The target is a Tll0287-like domain-containing protein from Sulfurovum sp.

Target sequence: MNKQLYTLALTPIIFIACANTEPKQAEIVEKVTTKQVEITEKIVAKAPTIIIEPKKAQATVSFIENKKVLEKGMIHINTFMGSMQPTLKSLLREDSTHVTAMGACSSMAIQMVDDYNRQITGVKLRRTALKYRNPKNKPDTADRMVMDTFVTTNKFKPLVVDLGNEYRVYKPLVTKQSCLLCHGARNDISSELVKMIDRTYPKDKATGFQLGDFRGVVVADIKK

Starting minibinder: DDDDEIVEFRIVIEDKNGKTPIIYLDSDDDDDSLEERLETALKAYDIFKKKYGDDYDIKLVIEN

The two are predicted to dock like this:
Amino acid sequence: MNKQLYTLALTPIIFIACANTEPKQAEIVEKVTTKQVEITEKIVAKAPTIIIEPKKAQATVSFIENKKVLEKGMIHINTFMGSMQPTLKSLLREDSTHVTAMGACSSMAIQMVDDYNRQITGVKLRRTALKYRNPKNKPDTADRMVMDTFVTTNKFKPLVVDLGNEYRVYKPLVTKQSCLLCHGARNDISSELVKMIDRTYPKDKATGFQLGDFRGVVVADIKK
Amino acid sequence: DDDDEIVEFRIVIEDKNGKTPIIYLDSDDDDDSLEERLETALKAYDIFKKKYGDDYDIKLVIEN
């Protein structure tokens, strides 16, 4: 019953409290209707290209499917990240210049992703960023659009994208203190590491980050 | 008391071939109010329209 209040249309059909013929709960229905009217008024004042659609039976199925897709992608992403992080932390402790950790992380991380992807079906993990170090992590157009969303909104929660032929789940990564060892200002990282970066990645874009900056994403490409 | 769970926000991006990314702006663990989610969606829509609007048809879709 209460969920009938979630339908909204572009026409000024403000939610008509569904005739409470069988269900018994008009007060809750009225409160949801009032809130939806307020949202509609704010939206209509903004622009004609904003579309308000009533929720249909097919939309309810899509909502459930998108939630399942998000959960599936995040399980894989978090499993992979959990397997990789201890190795990186160990390498950082072993070499104060951090050259060993960055060298291993740039090529070993690609191999670890490839190894994980060979063990699963219907899902492929990858890493990408707007400011990437390894050219193999260059984003495509959809990746850039999603990352623009994270940068613009400063809301770092995982997102689902439907591309028609596949879904994608994006986990945003935020610069933590340990990230600055390799991604901070060039004056703040070891001189040995700077030399390796300039030699190995002459087009590197991945220095100059600050704590809390959006760093990039881990992506799960999910076959439909 | 379920008002926030009813409303969905997505950005639909279409080129002239009809291929579209649909970016769903909602997350399972989002604690934001409906008004906060709307402001987030409008920020995303504004940048998409400015950055991609010449090459793509950009729509913000709000479904309740």

All structures and outcomes here are computed predictions, and none has been checked by experiment.

The first step changed the binder's isoleucine 23 to valine and glutamate 63 to lysine, in its second and third strands. The variant ranked far lower than the starting design, which remained the reference. Lys63 turned a like-charge encounter with the target's Glu53 into a salt bridge, but the shorter Val23 lost its packing on the target's Met145 and Val146 and only grazed Val161. Lost hydrophobic contact may have outweighed the better charge pairing.

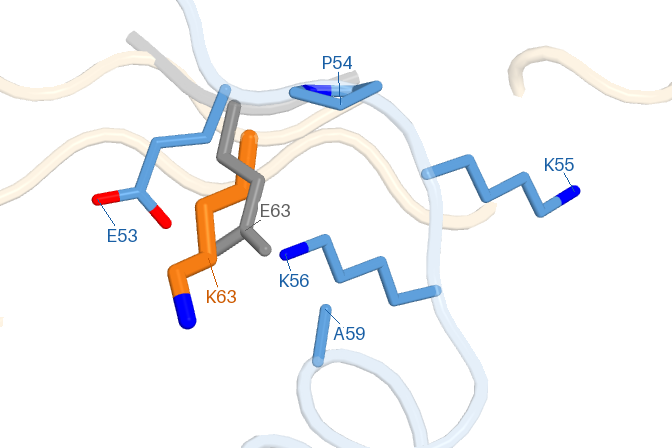
Glutamate 63 to lysine, with the old side chain gray, the new one orange, and target residues including Glu53, Lys55 and Ala59 blue. Dashes in these pictures mark polar contacts in a single prediction; the text follows the consensus of the predictions, so the two can differ.

Step two substituted glutamate 8 to glutamine in the first strand and aspartate 32 to glycine in a loop, giving a poorer predicted binder. Gln8 still rested on the target's Phe63, but glycine gave up a salt bridge to the target's Lys155. A new bridge from binder Asp31 to target Lys157 apparently did not compensate.

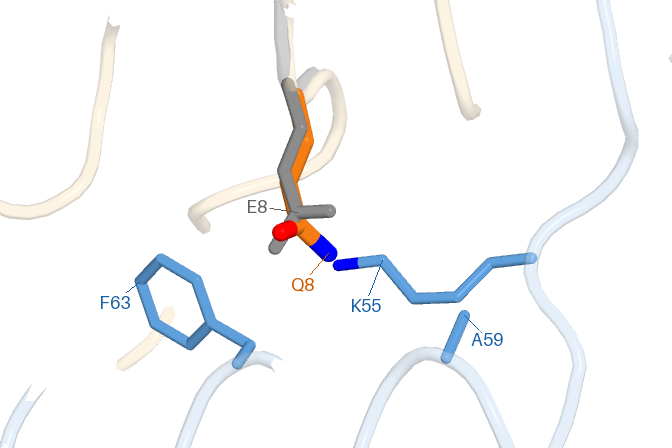
Glutamate 8 to glutamine, beside the target's Lys55, Ala59 and Phe63.

Serine 27 to phenylalanine, in a loop, was next paired with tyrosine 45 to phenylalanine, in the helix. The design came out far behind in the prediction. Phe27 traded a hydrogen bond with the backbone of target Pro158 for packing on Thr149. Phe45 kept its contact with target Ile50 but lacked the hydroxyl that had bonded to Thr49. The binder shifted, perhaps because these two polar anchors had helped hold it in place.

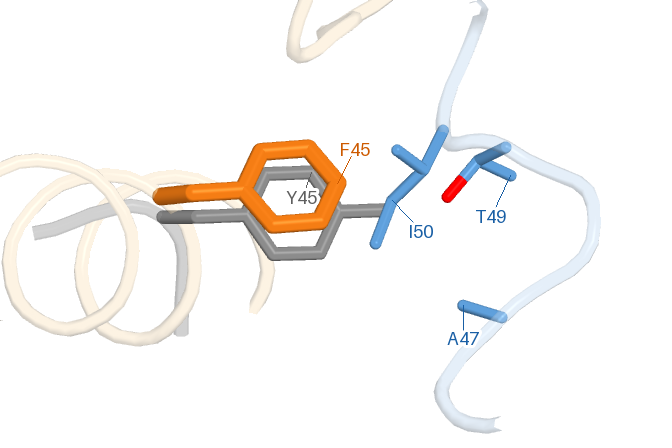
Tyrosine 45 to phenylalanine, with the target's Ala47, Thr49 and Ile50.

Step four, leucine 42 to tryptophan in the helix and isoleucine 62 to tryptophan in the third strand, was expected to reduce affinity. Trp42 moved from the target's Lys46 to Ala47 and Ile50. Trp62 touched more of the target, but the backbone hydrogen bonds from position 62 to target Ile51 and Glu53 disappeared, as did those from binder Asn64. The bulky ring probably pried the paired strands apart.

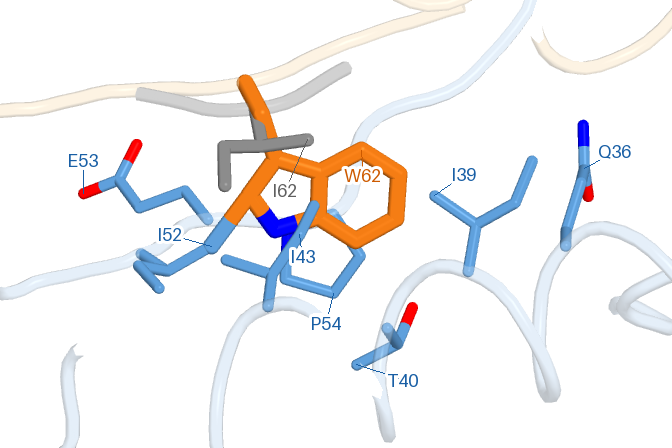
Isoleucine 62 to tryptophan, among target residues including Thr40, Ile43, Ile52 and Pro54.

Changing aspartate 3 to glutamate near the N-terminus and isoleucine 22 to threonine in the second strand left the ranking about level, and neither was kept. Position 3 had no lasting target contact either way. Position 22 bonded to the target's Asp162 through its backbone, which threonine, another β-branched residue suited to strands, did equally well.

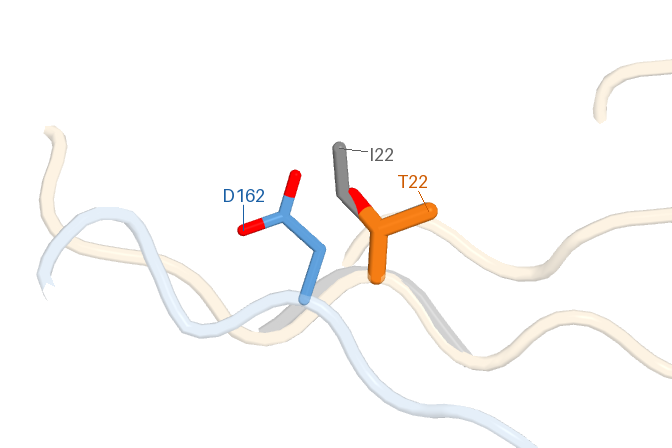
Isoleucine 22 to threonine, next to the target's Asp162.

In step six, two loop substitutions, aspartate 4 to isoleucine and aspartate 26 to asparagine, made the design less likely to bind, by the model. Position 4 made no stable contact, and position 26 lost only a glancing one with target Pro158, so the local contacts explain little. Elsewhere, binder Ile23 let go of target Val161, and binder Asp30 lost its bridge to target Lys155.

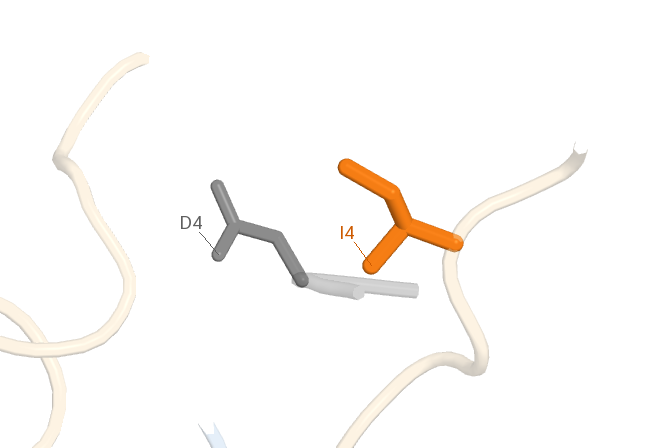
Aspartate 4 to isoleucine, with the old binder laid onto the new pose and no target residue near enough to draw.

Arginine 10 to valine in the first strand, together with leucine 42 to threonine, also ranked lower. Arg10 had formed a salt bridge with the target's Glu53, and Leu42 had leaned on its Lys46. Both replacements seemed too short to reach the target, and the binder's Ile23 and Tyr45 lost packing as well.

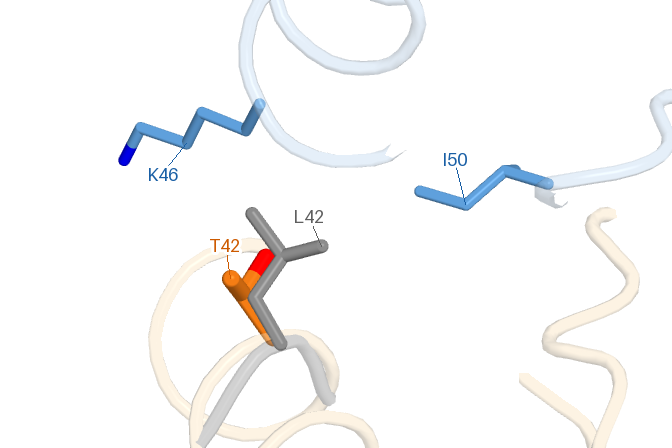
Leucine 42 to threonine, facing the target's Lys46 and Ile50.

Step eight took aspartate 32 to glutamate and tyrosine 45 to alanine, producing a much poorer predicted binder. Glu32 preserved the bridge to target Lys155, making alanine the likelier cause. Ala45 still touched target Ile50 but could not bond to Thr49. As with phenylalanine there, the binder shifted and its Arg10 parted from target Glu53, suggesting that the tyrosine hydroxyl helped set the orientation.

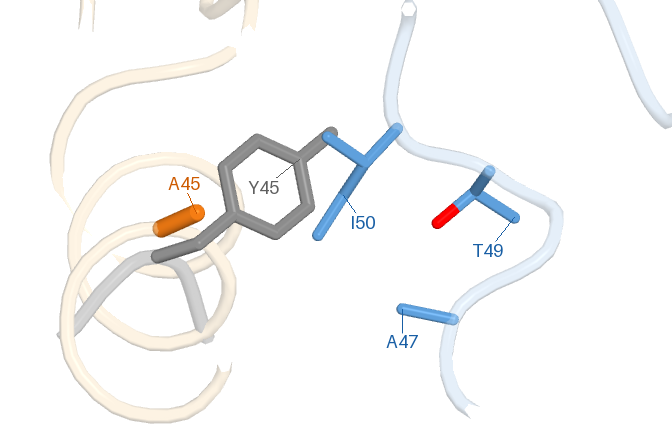
Tyrosine 45 to alanine, near the target's Ala47, Thr49 and Ile50.

Two helix substitutions followed, phenylalanine 48 to arginine and tyrosine 52 to lysine, and were expected to reduce affinity sharply. The model could no longer place the binder with confidence. Both rings had covered the target's Met145, with Phe48 also on Thr149 and Tyr52 hydrogen bonded to Asp148. Flexible, charged side chains were presumably poor cover for the hydrophobic methionine.

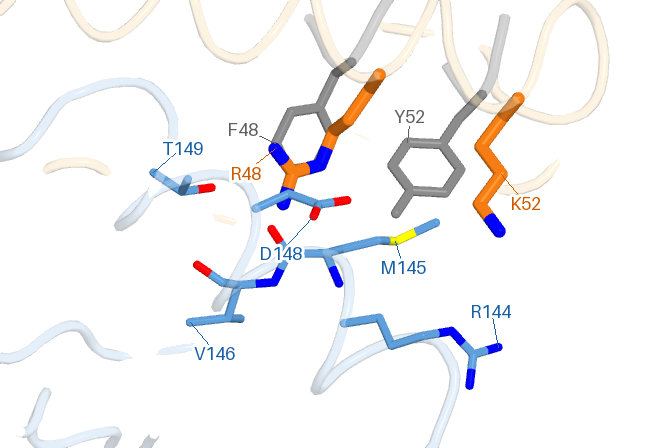
Phenylalanine 48 to arginine and tyrosine 52 to lysine, laid onto the earlier design's pose near the target's Met145, Asp148 and Thr149.

Step ten combined aspartate 3 to asparagine with isoleucine 58 to lysine, in the third strand. It ranked far lower, again without a reliable binding position. Asp3 had no persistent contact and Ile58 merely brushed target Thr49, so the interface does not account for the drop. Ile58 may instead have supported the binder's own fold.

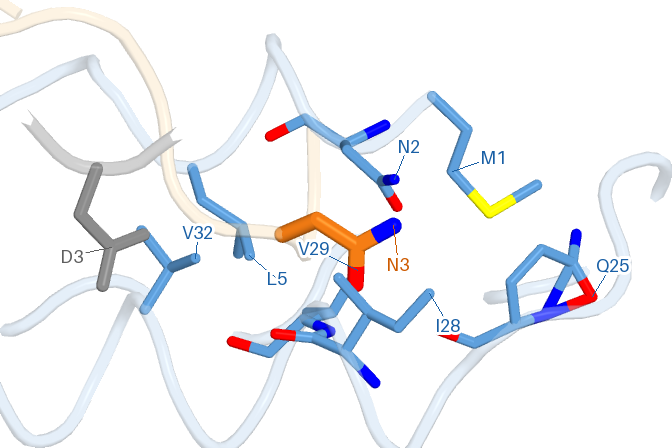
Aspartate 3 to asparagine, laid onto the earlier design's pose near target residues including Met1, Asn2, Leu5 and Ile28.

With aspartate 28 to leucine in a loop and arginine 37 to glutamine in the helix, the design came out behind in the prediction. Leu28 stayed on the target's Leu70 and exchanged Lys67 for Phe63 and Asn66, while Gln37 lost a faint contact with target Lys155. The bridge from binder Arg10 to target Glu53 also broke, possibly cancelling any benefit from the more hydrophobic loop.

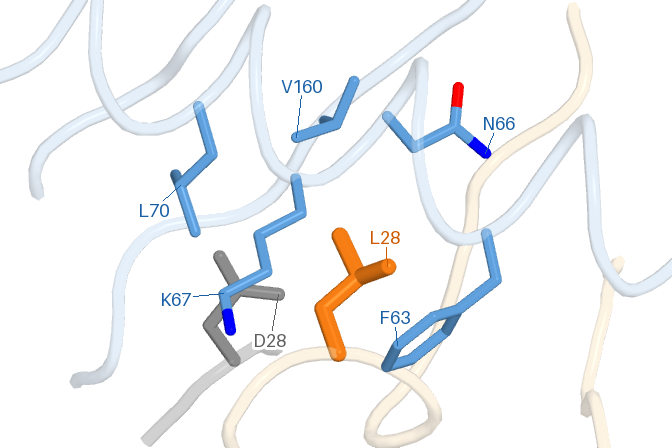
Aspartate 28 to leucine, with the old binder laid onto the new pose beside the target's Phe63, Asn66, Lys67 and Leu70.

Step twelve, leucine 42 to tyrosine and tyrosine 52 to isoleucine, was far less likely to bind, by the model. Like tryptophan before it, Tyr42 left the target's Lys46 for Ile50, and here binder Tyr45 lost its own hold on Ile50. Ile52 still met target Met145 but could not hydrogen bond to Asp148. Crowding at one site and a missing hydroxyl at the other could both have contributed.

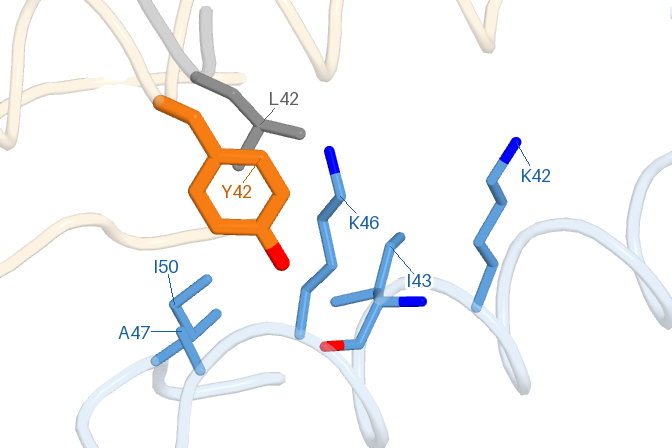
Leucine 42 to tyrosine, with target residues including Lys46, Ala47 and Ile50.

Serine 27 to aspartate and the C-terminal asparagine 64 to alanine gave a poorer predicted binder. Ala64 retained the backbone bonds to the target's Glu53 and Lys55. Asp27, however, lost serine's bond to the backbone of target Pro158 and found no replacement, and the nearby binder Ile23 slipped off target Met145 and Val146. That made position 27 the more plausible cause.

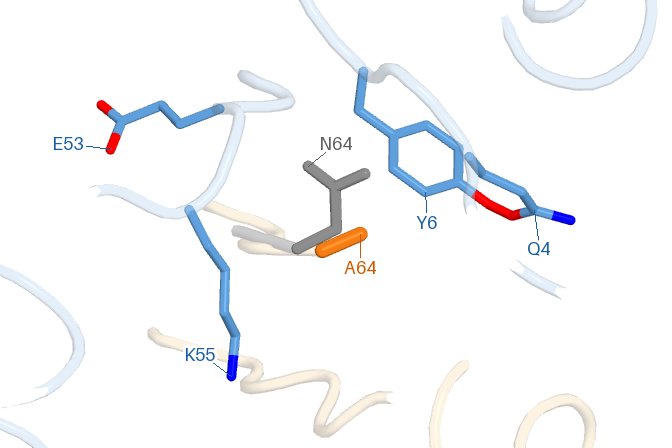
Asparagine 64 to alanine, with the old binder laid onto the new pose near the target's Gln4, Tyr6, Glu53 and Lys55.

In step fourteen, aspartate 28 to glutamine and tyrosine 52 to methionine ranked far lower, and the binding position became uncertain. Asp28 had lain against the target's Lys67 and Leu70, where its charge suited the lysine. Methionine lacked the ring and hydroxyl that had served target Met145 and Asp148. Lysine, isoleucine and methionine at 52 had each accompanied a large drop, implicating the loss of tyrosine, though none was tried alone.

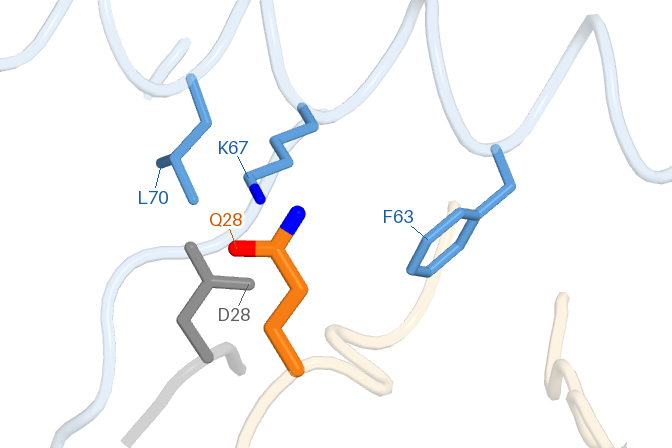
Aspartate 28 to glutamine, beside the target's Phe63, Lys67 and Leu70.

Tyrosine 56 to phenylalanine in a loop, with leucine 60 to methionine in the third strand, was expected to reduce affinity. Phe56 stayed on the target's Met145, and Met60 kept both the packing on target Ile50 and the backbone bond to Ile51. Only the contact between binder Asp28 and target Leu70 vanished, as it had in the neutral fifth step, so the decline had no clear explanation.

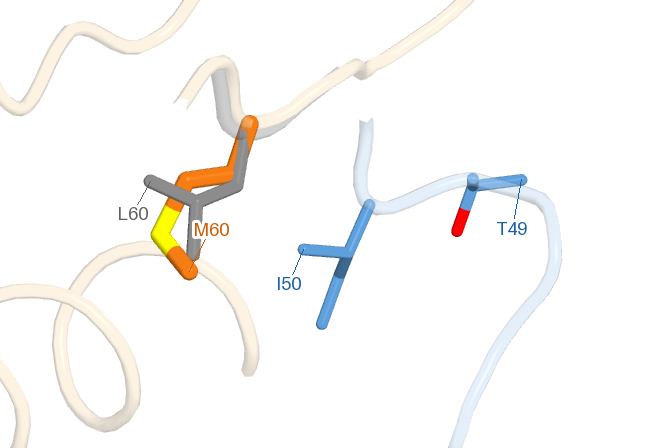
Leucine 60 to methionine, against the target's Thr49 and Ile50.

Step sixteen changed lysine 51 to histidine in the helix and glutamate 63 to leucine, and came out behind in the prediction. The shorter, mostly neutral His51 gave up a salt bridge and hardly reached target Asp148. Leu63 removed the like charge beside target Glu53 but only skimmed the surface, and binder Arg10 lost its bridge to that glutamate. As with lysine at 63, relieving the repulsion was apparently not enough.

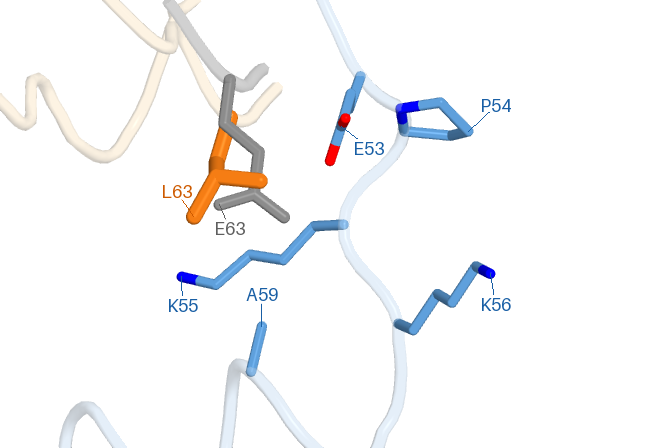
Glutamate 63 to leucine, with target residues including Glu53, Pro54 and Ala59.

Isoleucine 47 to phenylalanine in the helix and asparagine 64 to valine ranked higher, and this design became the reference. Phe47 kept the contact with target Thr152 and extended to Asp148, where binder Lys51 packed less but held its salt bridge. Val64 preserved the backbone bonds and added packing on the target's Gln36 and Ile52, which alanine had not. Either substitution, or both, may have helped by adding nonpolar contact while sparing the strand pairing.

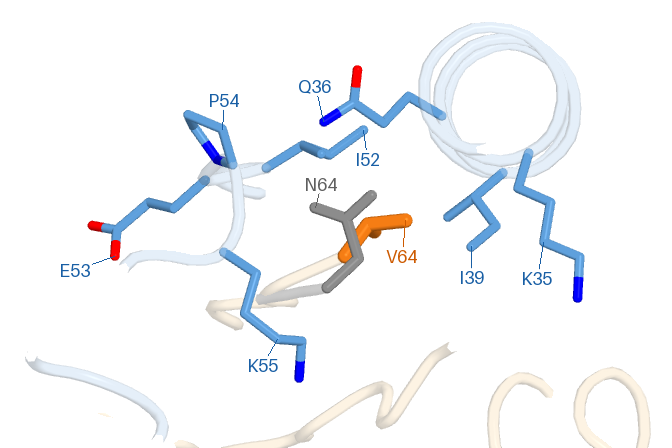
Asparagine 64 to valine, near target residues including Gln36, Ile52, Glu53 and Lys55.

On that background, proline 21 to methionine and isoleucine 22 to threonine, both in the second strand, were expected to enhance affinity and were carried forward. Pro21 had touched only the target's Leu163, whereas Met21 also reached Ala142, Met145 and Val161, even as binder Ile23 released Met145. Thr22 kept the backbone bond to target Asp162. Since threonine had been part of a neutral pair earlier, the gain probably came from methionine filling this hydrophobic patch.

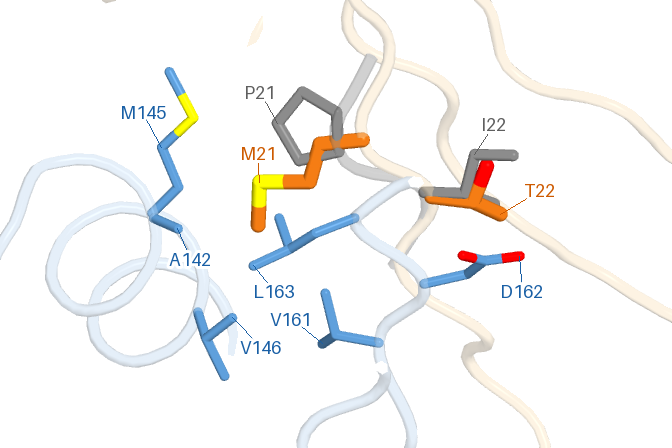
Proline 21 to methionine and isoleucine 22 to threonine, with target residues including Ala142, Met145, Val161, Asp162 and Leu163.

That design, carrying Met21, Thr22, Phe47 and Val64, was the best overall. It ranked far higher than the start and had a confidently predicted interface.

Final sequence: DDDDEIVEFRIVIEDKNGKTMTIYLDSDDDDDSLEERLETALKAYDFFKKKYGDDYDIKLVIEV

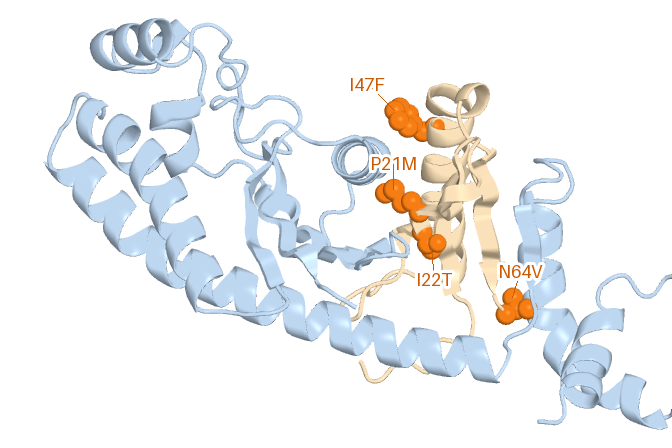
The final complex, with the target pale blue, the binder pale orange and the side chains that differ from the start as orange spheres.

For this target, the predictions favored a binder that paired with two strands and covered the hydrophobic surface around Met145. Binder positions 60, 62 and 64 made backbone bonds along target residues 49 to 55, and positions 22 and 24 bonded to target Asp162 and Val160. The preferred designs had compact, branched side chains at binder positions 62 and 64, methionine at 21, isoleucine at 23, and aromatic rings at 47, 48, 52 and 56.

Polar anchors on the binder also appeared to matter: Tyr45 for target Thr49, Tyr52 and Lys51 for target Asp148, Arg10 for target Glu53, and acidic residues at 30 and 32 for target Lys155. Serine at 27 and leucine at 42 fared better than the alternatives tried. Because substitutions came in pairs, individual roles remain inferences, but the predictions argued against removing either anchoring tyrosine, placing charges over target Met145, shortening binder Ile23, or adding bulk that disrupts the backbone pairing.